Student: How does the starting minibinder sit on its target, ribosomal protein S16?
Target sequence: MVVRLRLQRFGRKALPFYRIVAANARTPRDGKCLEYLGNYNPVPHKITGEKEVQLNADRIRYWLAVGAQPSDRVAWLLAKAGIMPSRPSMLKTRKPKKEAED
Starting design: SPKRSRELRRYERDMNRVSEKMKEFMRDRVEALKKIDDKKLRQEKLAELHAKAREKYKALVKEYNIDLDDDQIEFLFEMMFDDYLEEFGYDPQ

Folding the sequences together gives this model.
């Protein structure tokens, strides 16, 4: 069983919010998850009055330790929260090797 | 609160306008990308499109005076870029 840490998208197109979940890789993105791990609301808190990020760091670390694979966007959020090293996935994959430091 | 509801509707309206403008920007560029047979060249052009789209997205957010910080802008752009590709029939992989 391969477990992924991925985002589930909710809300409307211009007003999205996201939940971070641990889910079986074979389960559809919007299907039943193994565990709820947090949320991220990219709408500014000035407008909503709510926290933008809530993460269950202990549970996320557990899943990472047992080999769960985070999506690029989850890895980005976890890096900003200090749970994972930074991983500039889109920028890195689109630059030639000779532009990246050796 | 009524004030927050009006601000949310304004934010939503402005973000929808950004999305409409991004689709206008992306349409012909994605169609051109799809016509490139050489996989290596196509990936190079995809990377160029991604960089130009990022700058266009940032410029639109500024044009509409949308109060987003750099981290919020980056996250929203990256989530939407694959949607823009898929809108015009390109599998983002």
């Amino acid at each position: 069983m391969v477990v992924r840490l991925r985002l589930q998208r909710f809300g409307r197109k211009a007003l999205p919010f996201y939940r971070i979940v641990a889910a079986n890789a074979r389960t559809p993105r919007d299907g039943k998850c193994l565990e709820y791990l947090g949320n991220y609301n990219p709408v500014p808190h000035k407008i909503t009055g709510e926290k933008e990020v809530q993460l269950n760091a202990d549970r996320i670390r557990y899943w990472l330790a047992v080999g769960a694979q985070p999506s690029d966007r989850v890895a980005w959020l976890l890096a900003k929260a200090g749970i994972m090293p930074s991983r500039p996935s889109m920028l890195k994959t689109r630059k030639p090797k000779k532009e990246a430091e050796d | 609160s009524p004030k927050r509801s009006r601000e949310l509707r304004r934010y939503e309206r402005d973000m929808n306008r950004v999305s409409e403008k991004m689709k206008e920007f992306m349409r012909d560029r994605v169609e051109a990308l799809k016509k490139i047979d050489d996989k290596k060249l196509r990936q190079e052009k995809l990377a160029e499109l991604h960089a130009k789209a990022r700058e266009k997205y940032k410029a639109l957010v500024k044009e509409y005076n949308i109060d987003l910080d750099d981290d919020q802008i980056e996250f929203l752009f990256e989530m939407m870029f694959d949607d823009y590709l898929e809108e015009f029939g390109y599998d983002p992989q």

Tutor: All structures and effects here are computed, not measured. On the binder's first helix, Leu8 and Tyr11 rest against target Leu15 and Ile47, while Glu12 pairs with target Arg12. On its third helix, Phe75 and Met79 cover target Leu7 and Tyr18, flanked by Asp71 and Asp83, which form salt bridges with target Lys80 and Arg9.

Student: What do the binder substitutions E7M, F75N and L76F do?

Tutor: The modelled interaction gets weaker. Binder Met7 reaches target Ile47, and Phe76 adds target Pro16. But where Phe75 spans target Leu7, Tyr18, Tyr40, Trp76 and Leu77, the small, polar Asn75 keeps only Trp76, probably leaving that hydrophobic patch poorly covered.

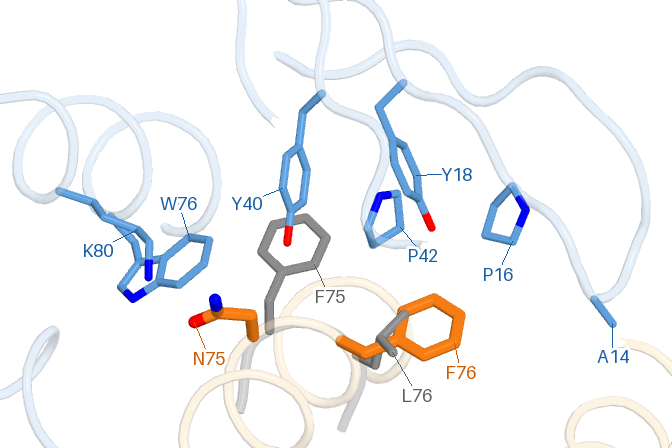
F75N and L76F near target Pro16, Tyr18 and Trp76, with old side chains gray, new ones orange and target residues blue. Throughout, dashed lines are the polar contacts of just the one model drawn; the text follows the consensus of the predictions, so the two can differ.

Student: What about L8E, Y11D and F75Y?

Tutor: Predicted binding is reduced. The binder's new acids give up hydrophobic contact with target Leu15 and only graze Ile47. The pose shifts, and binder Tyr75 meets target Tyr40, Trp76 and Lys80 but misses Leu7 and Tyr18. Either region could be responsible.

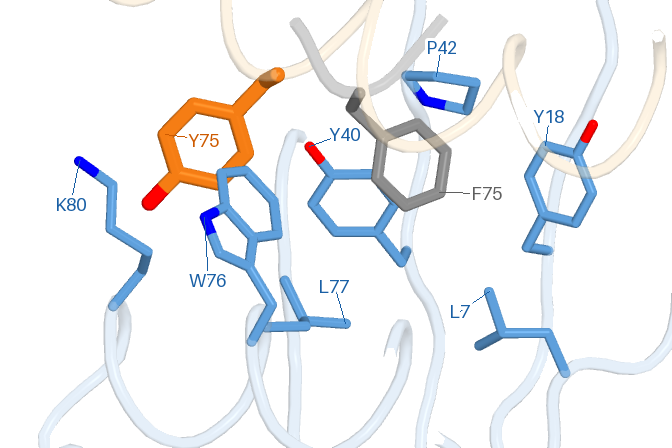
F75Y among target Tyr18, Tyr40, Trp76 and Lys80.

Student: And M15F, L46V and M80F?

Tutor: This mutant is expected to reduce affinity. Binder Phe15 and Phe80 gain target Leu15 and Pro16, which the methionines miss, and Val46 brushes target Arg94. Binder Leu68 loses target Pro44, but the contacts offer no clear explanation.

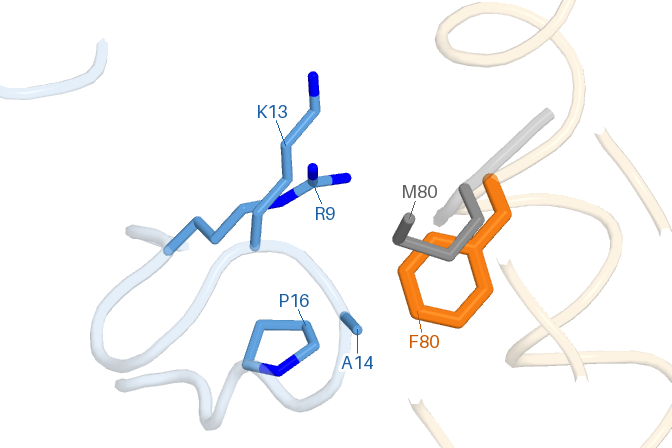
M80F beside target Arg9 and Pro16.

Student: How does E7Y with H50W and M79W fare?

Tutor: It is predicted to be damaging. Binder Tyr7 meets target Ile47, Trp50 reaches target Lys92 and Arg94, and Trp79 adds target Arg9 to methionine's partners. Meanwhile binder Leu8 loses target Leu15, so the bulky rings may disturb the fit elsewhere.

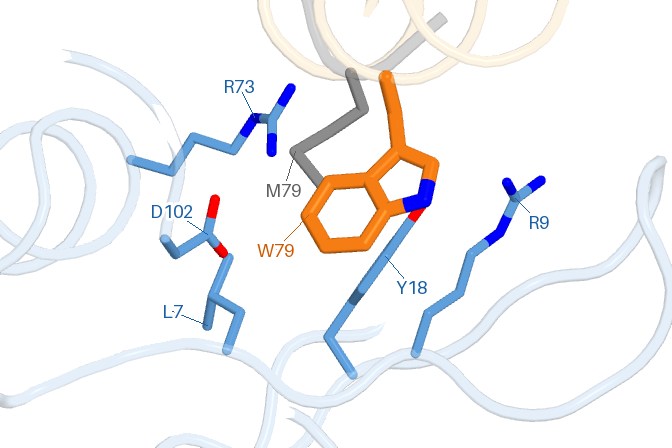
M79W near target Leu7, Arg9, Tyr18 and Arg73.

Student: What happens with E7L, D69N and M79E?

Tutor: The modelled interaction gets much stronger, and this becomes the working design. Where binder Met79 simply rests against the target, Glu79 forms salt bridges with target Arg9 and Arg73 and a hydrogen bond with Tyr18. Binder Leu7 and Asn69 hardly touch anything, so an acid between arginines is the likeliest cause, though it isn't tested alone.

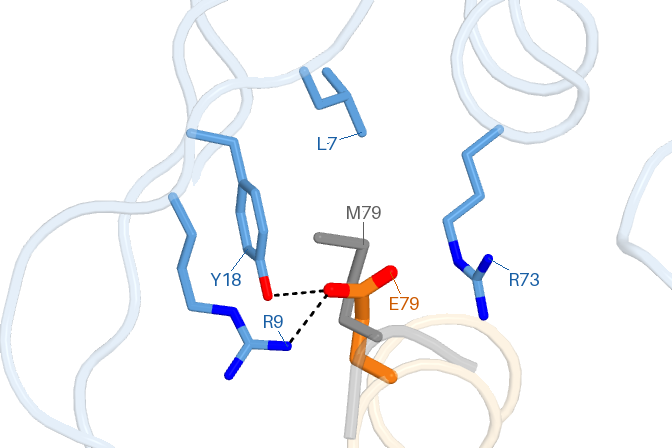
M79E with target Arg9, Tyr18 and Arg73.

Student: From there, what about L8E, E12K and F75M?

Tutor: Predicted binding is greatly reduced, and the binder cannot be placed reliably. Presumably binder Lys12 repels target Arg12, Glu8 suits target Leu15 and Ile47 poorly, and Met75 lacks the ring that fits the aromatic patch.

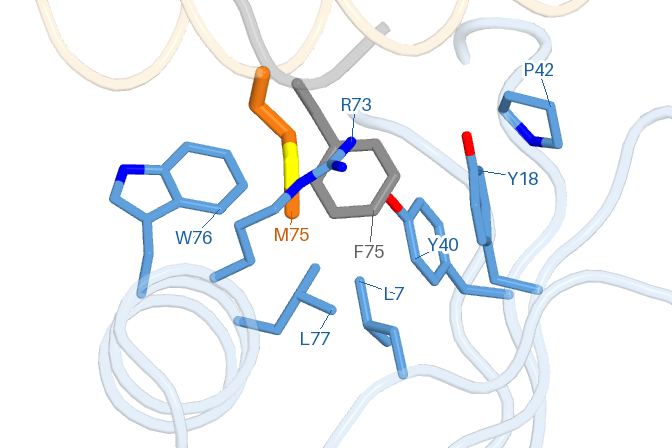
F75M among target Tyr18, Tyr40 and Trp76.

Student: And L7E, Q72R and E79M?

Tutor: These are expected to reduce affinity. Binder Arg72 keeps glutamine's hydrogen bond to the target's Pro42 backbone and adds a salt bridge to Glu52. Position 7 stays peripheral. Restoring binder Met79, however, removes the salt bridges to target Arg9 and Arg73, which probably outweighs the addition.

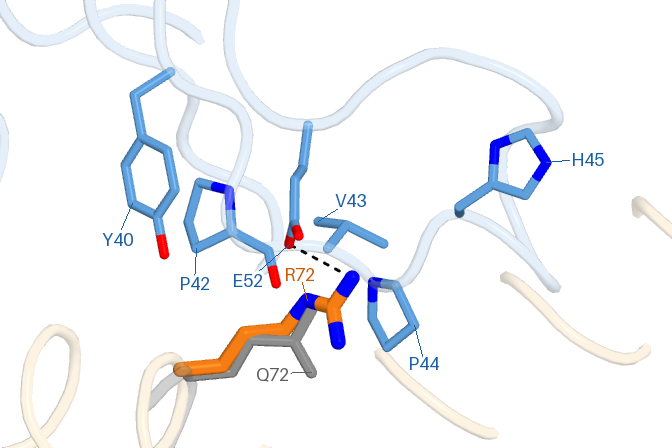
Q72R near target Pro42, Pro44 and Glu52.

Student: What do E12S, M15D and E74G do?

Tutor: They are predicted to be highly damaging, leaving the pose uncertain. Binder Ser12 lacks the charge to pair with target Arg12, Asp15 replaces a hydrophobic neighbor of target Ala14, and Gly74 may loosen the third helix.

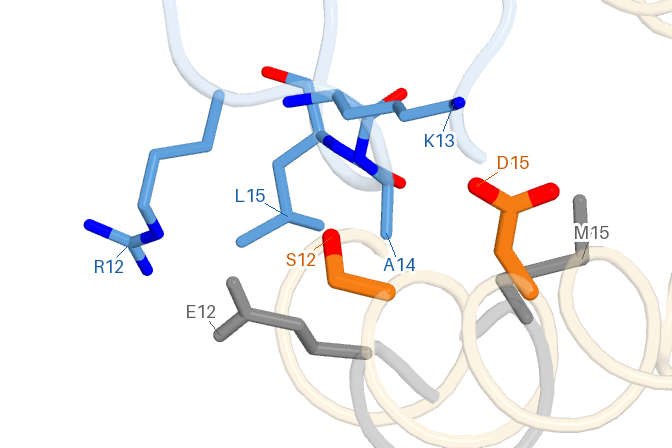
E12S and M15D overlaid on the working design's pose, near target Arg12, Ala14 and Leu15.

Student: How about L46F, L68A and E79L?

Tutor: The modelled interaction gets much weaker. Binder Phe46 meets target Arg94 as leucine does, but the shorter Ala68 nearly lets go of target Pro44. Binder Leu79 still touches target Arg9 and Tyr18, without salt bridges or a hydrogen bond, again suggesting that charge matters there.

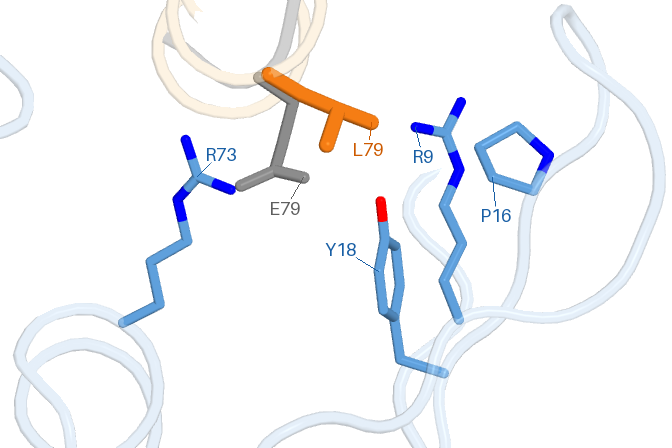
E79L beside target Arg9, Tyr18 and Arg73.

Student: What follows from E12F, L46S and D71Q?

Tutor: Expected affinity drops sharply, and no dependable pose emerges. The binder gives up the acids paired with target Arg12 and Lys80, along with the leucine against target Arg94. Those lost charge pairs are a plausible cause.

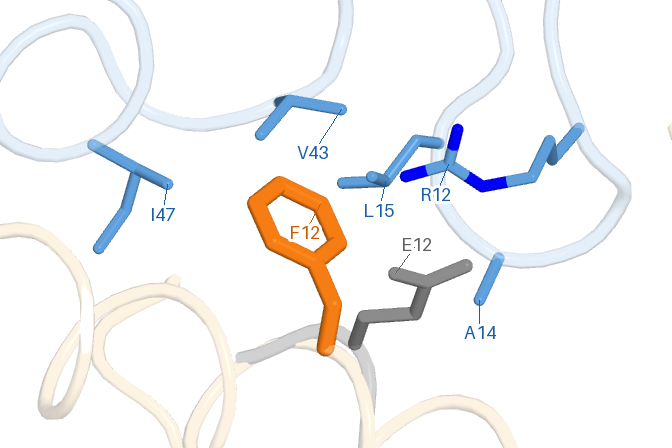
E12F superimposed on the working design's pose, near target Arg12 and Leu15.

Student: And L8F, L76F and E78D?

Tutor: Predicted binding is greatly reduced, with too uncertain a structure to read contacts from. The rings may crowd the sites where the binder's leucines meet target Leu15, Ile47 and Pro42, and binder Asp78 may be too short to reach target Arg94.

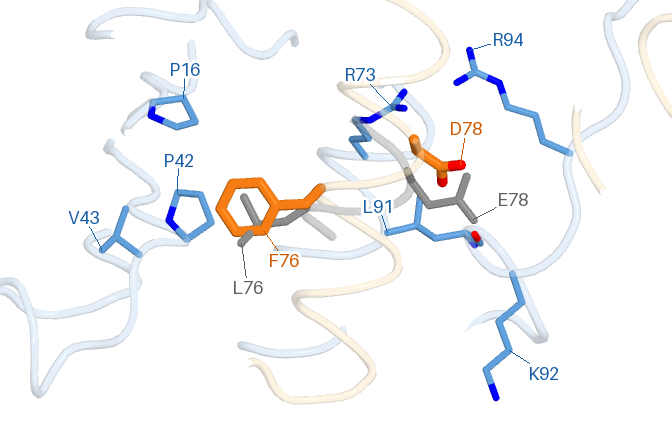
E78D and L76F near target Pro42, Arg73 and Arg94.

Student: What about Q43S, L46I and Q72H?

Tutor: They are predicted to be tolerated, with about the same binding, so the working design stays. Binder Ser43 keeps target Pro96, while Ile46 loses target Arg94. Binder His72 trades a hydrogen bond to the target's Pro42 backbone for one to Glu52, suggesting some latitude here.

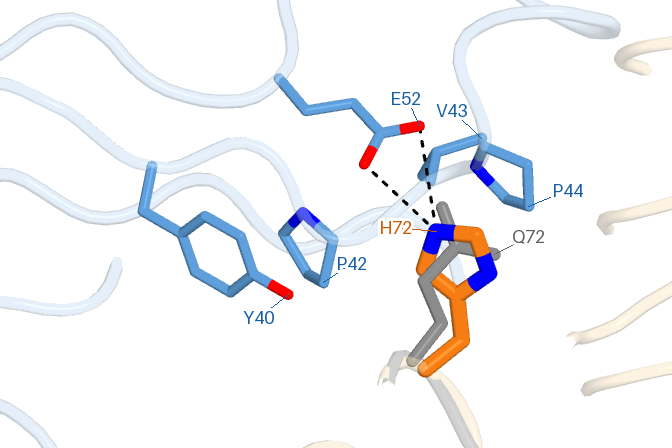
Q72H with target Pro42, Pro44 and Glu52.

Student: How do Q43Y, L68F and E74F fare?

Tutor: The modelled interaction becomes far weaker. Binder Tyr43 and Phe68 retain target Pro96 and Pro44, and Phe74 gains target Trp76 and Leu91. Binder Asp83 loses its salt bridge to target Arg9, though that may not explain so large a drop.

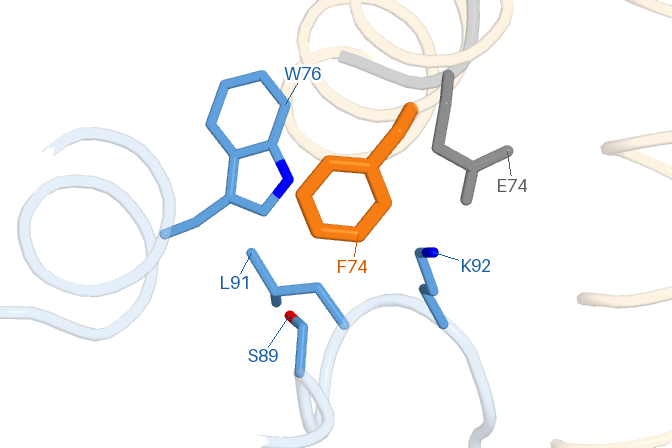
E74F near target Trp76 and Leu91.

Student: What happens with D71A, Q72R and E79R?

Tutor: This mutant is expected to reduce affinity severely, and its placement is unreliable. Binder Ala71 cannot pair with target Lys80, while Arg79 replaces the acid between target Arg9 and Arg73. With binder Arg72 adding further positive charge, repulsion seems likely.

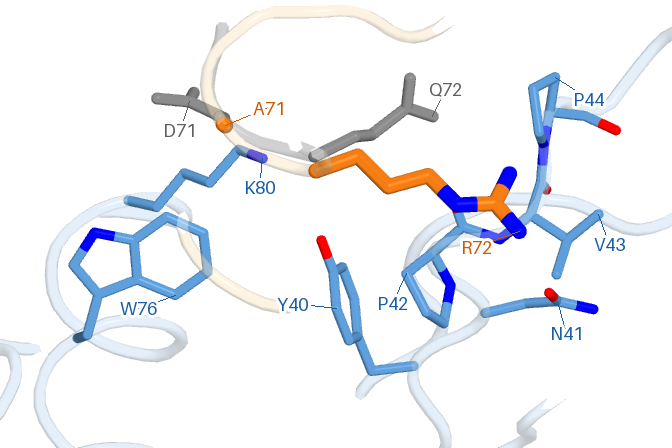
Q72R and D71A overlaid on the working design's pose, near target Pro42, Trp76 and Lys80.

Student: And N16L, E20L and D67A?

Tutor: Predicted binding is improved, and all are carried forward. Binder Leu16 settles against target Lys13 and Ala14, where asparagine only skims Ala14, and binder Tyr84 gains a hydrogen bond to that lysine. These may outweigh the salt bridge to target Lys46 lost with binder Asp67. Binder Leu20 has no lasting contact.

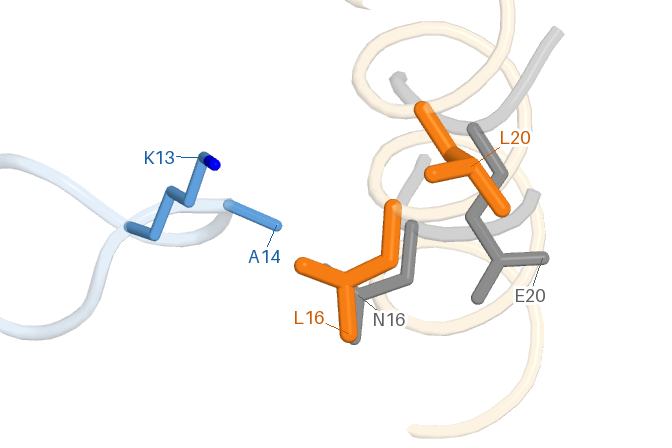
N16L and E20L with target Lys13 and Ala14.

Student: What do Y11I, E12Q and S19Y do?

Tutor: They are predicted to be very damaging. Binder Ile11 loses the tyrosine's contacts with target Leu15 and Val43, neutral Gln12 loses the salt bridge to target Arg12, and Tyr19 leans on target Lys13 without serine's hydrogen bond. Binder Glu79 also loses its polar links to target Arg9 and Tyr18, so the disturbance seems to spread.

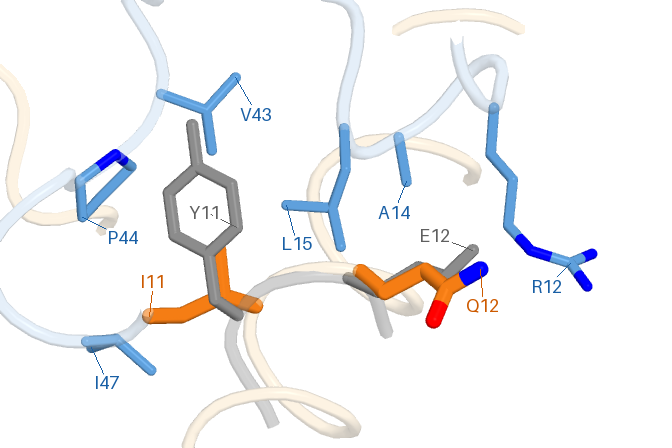
Y11I and E12Q near target Arg12, Leu15, Val43 and Ile47.

Student: How about L46F, L49F and R54A?

Tutor: These are expected to enhance affinity, and they join the working design. Binder Phe46 lies against target Arg94, which Leu46 no longer reaches. Binder Phe49 stays clear of the target, and Ala54 grazes target Leu91. Binder Ala47 and His50 gain target Lys95 and Arg94, so the second helix may sit closer. L46F also appears in the much weaker mutant with L68A and E79L, so it cannot take the credit alone.

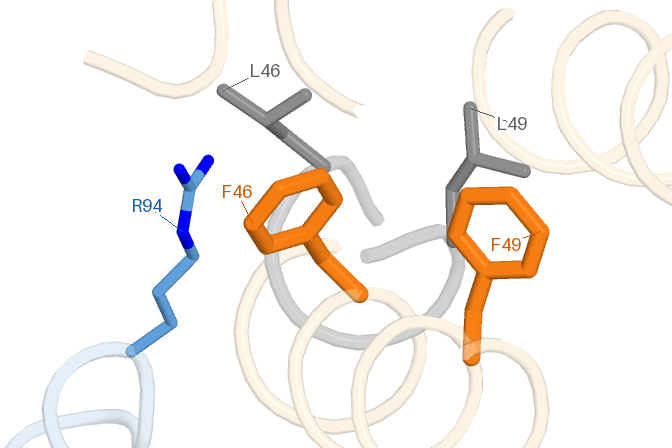
L46F and L49F with target Arg94.

Student: Which design is best overall?

Tutor: That one, combining E7L, N16L, E20L, L46F, L49F, R54A, D67A, D69N and M79E. Its interface is confidently modelled, and predicted binding is far stronger than at the start.
Final design: SPKRSRLLRRYERDMLRVSLKMKEFMRDRVEALKKIDDKKLRQEKFAEFHAKAAEKYKALVKEYNIALNDDQIEFLFEEMFDDYLEEFGYDPQ

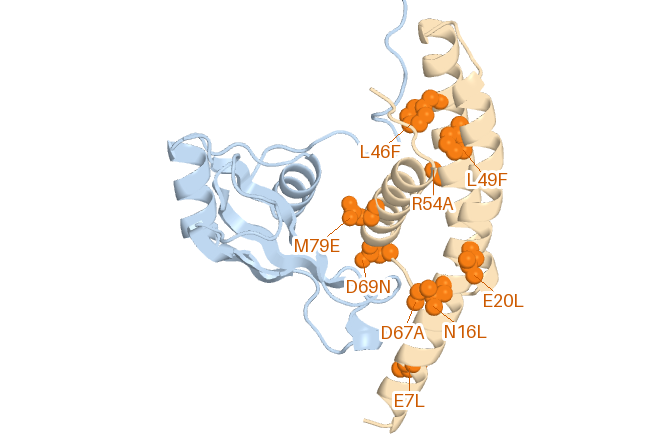
The final complex, with the target pale blue, the binder pale orange and side chains that differ from the start as orange spheres.

Student: So what does this target want from a binder?

Tutor: The predictions favor acids facing its basic residues: binder Glu79 between target Arg9 and Arg73, and Glu12 against target Arg12. Binder Asp71, Glu78, Asp82 and Asp83 extend that pattern to target Lys80, Arg94, Arg73 and Arg9.

They also favor well-fitted hydrophobic side chains: binder Phe75 over target Leu7, Tyr18, Tyr40 and Trp76, binder Leu8 and Tyr11 against target Leu15 and Ile47, and binder Leu68 and Leu76 against target Pro44 and Pro42. Binder Leu16 and Phe46 appear useful at the edges.

Since substitutions come in groups, each position's role remains an inference. Still, the predictions argue against neutralizing or reversing the binder's charge at 12 or 79, putting acids at 8 or 11, replacing Phe75, or adding large rings merely to make more contact.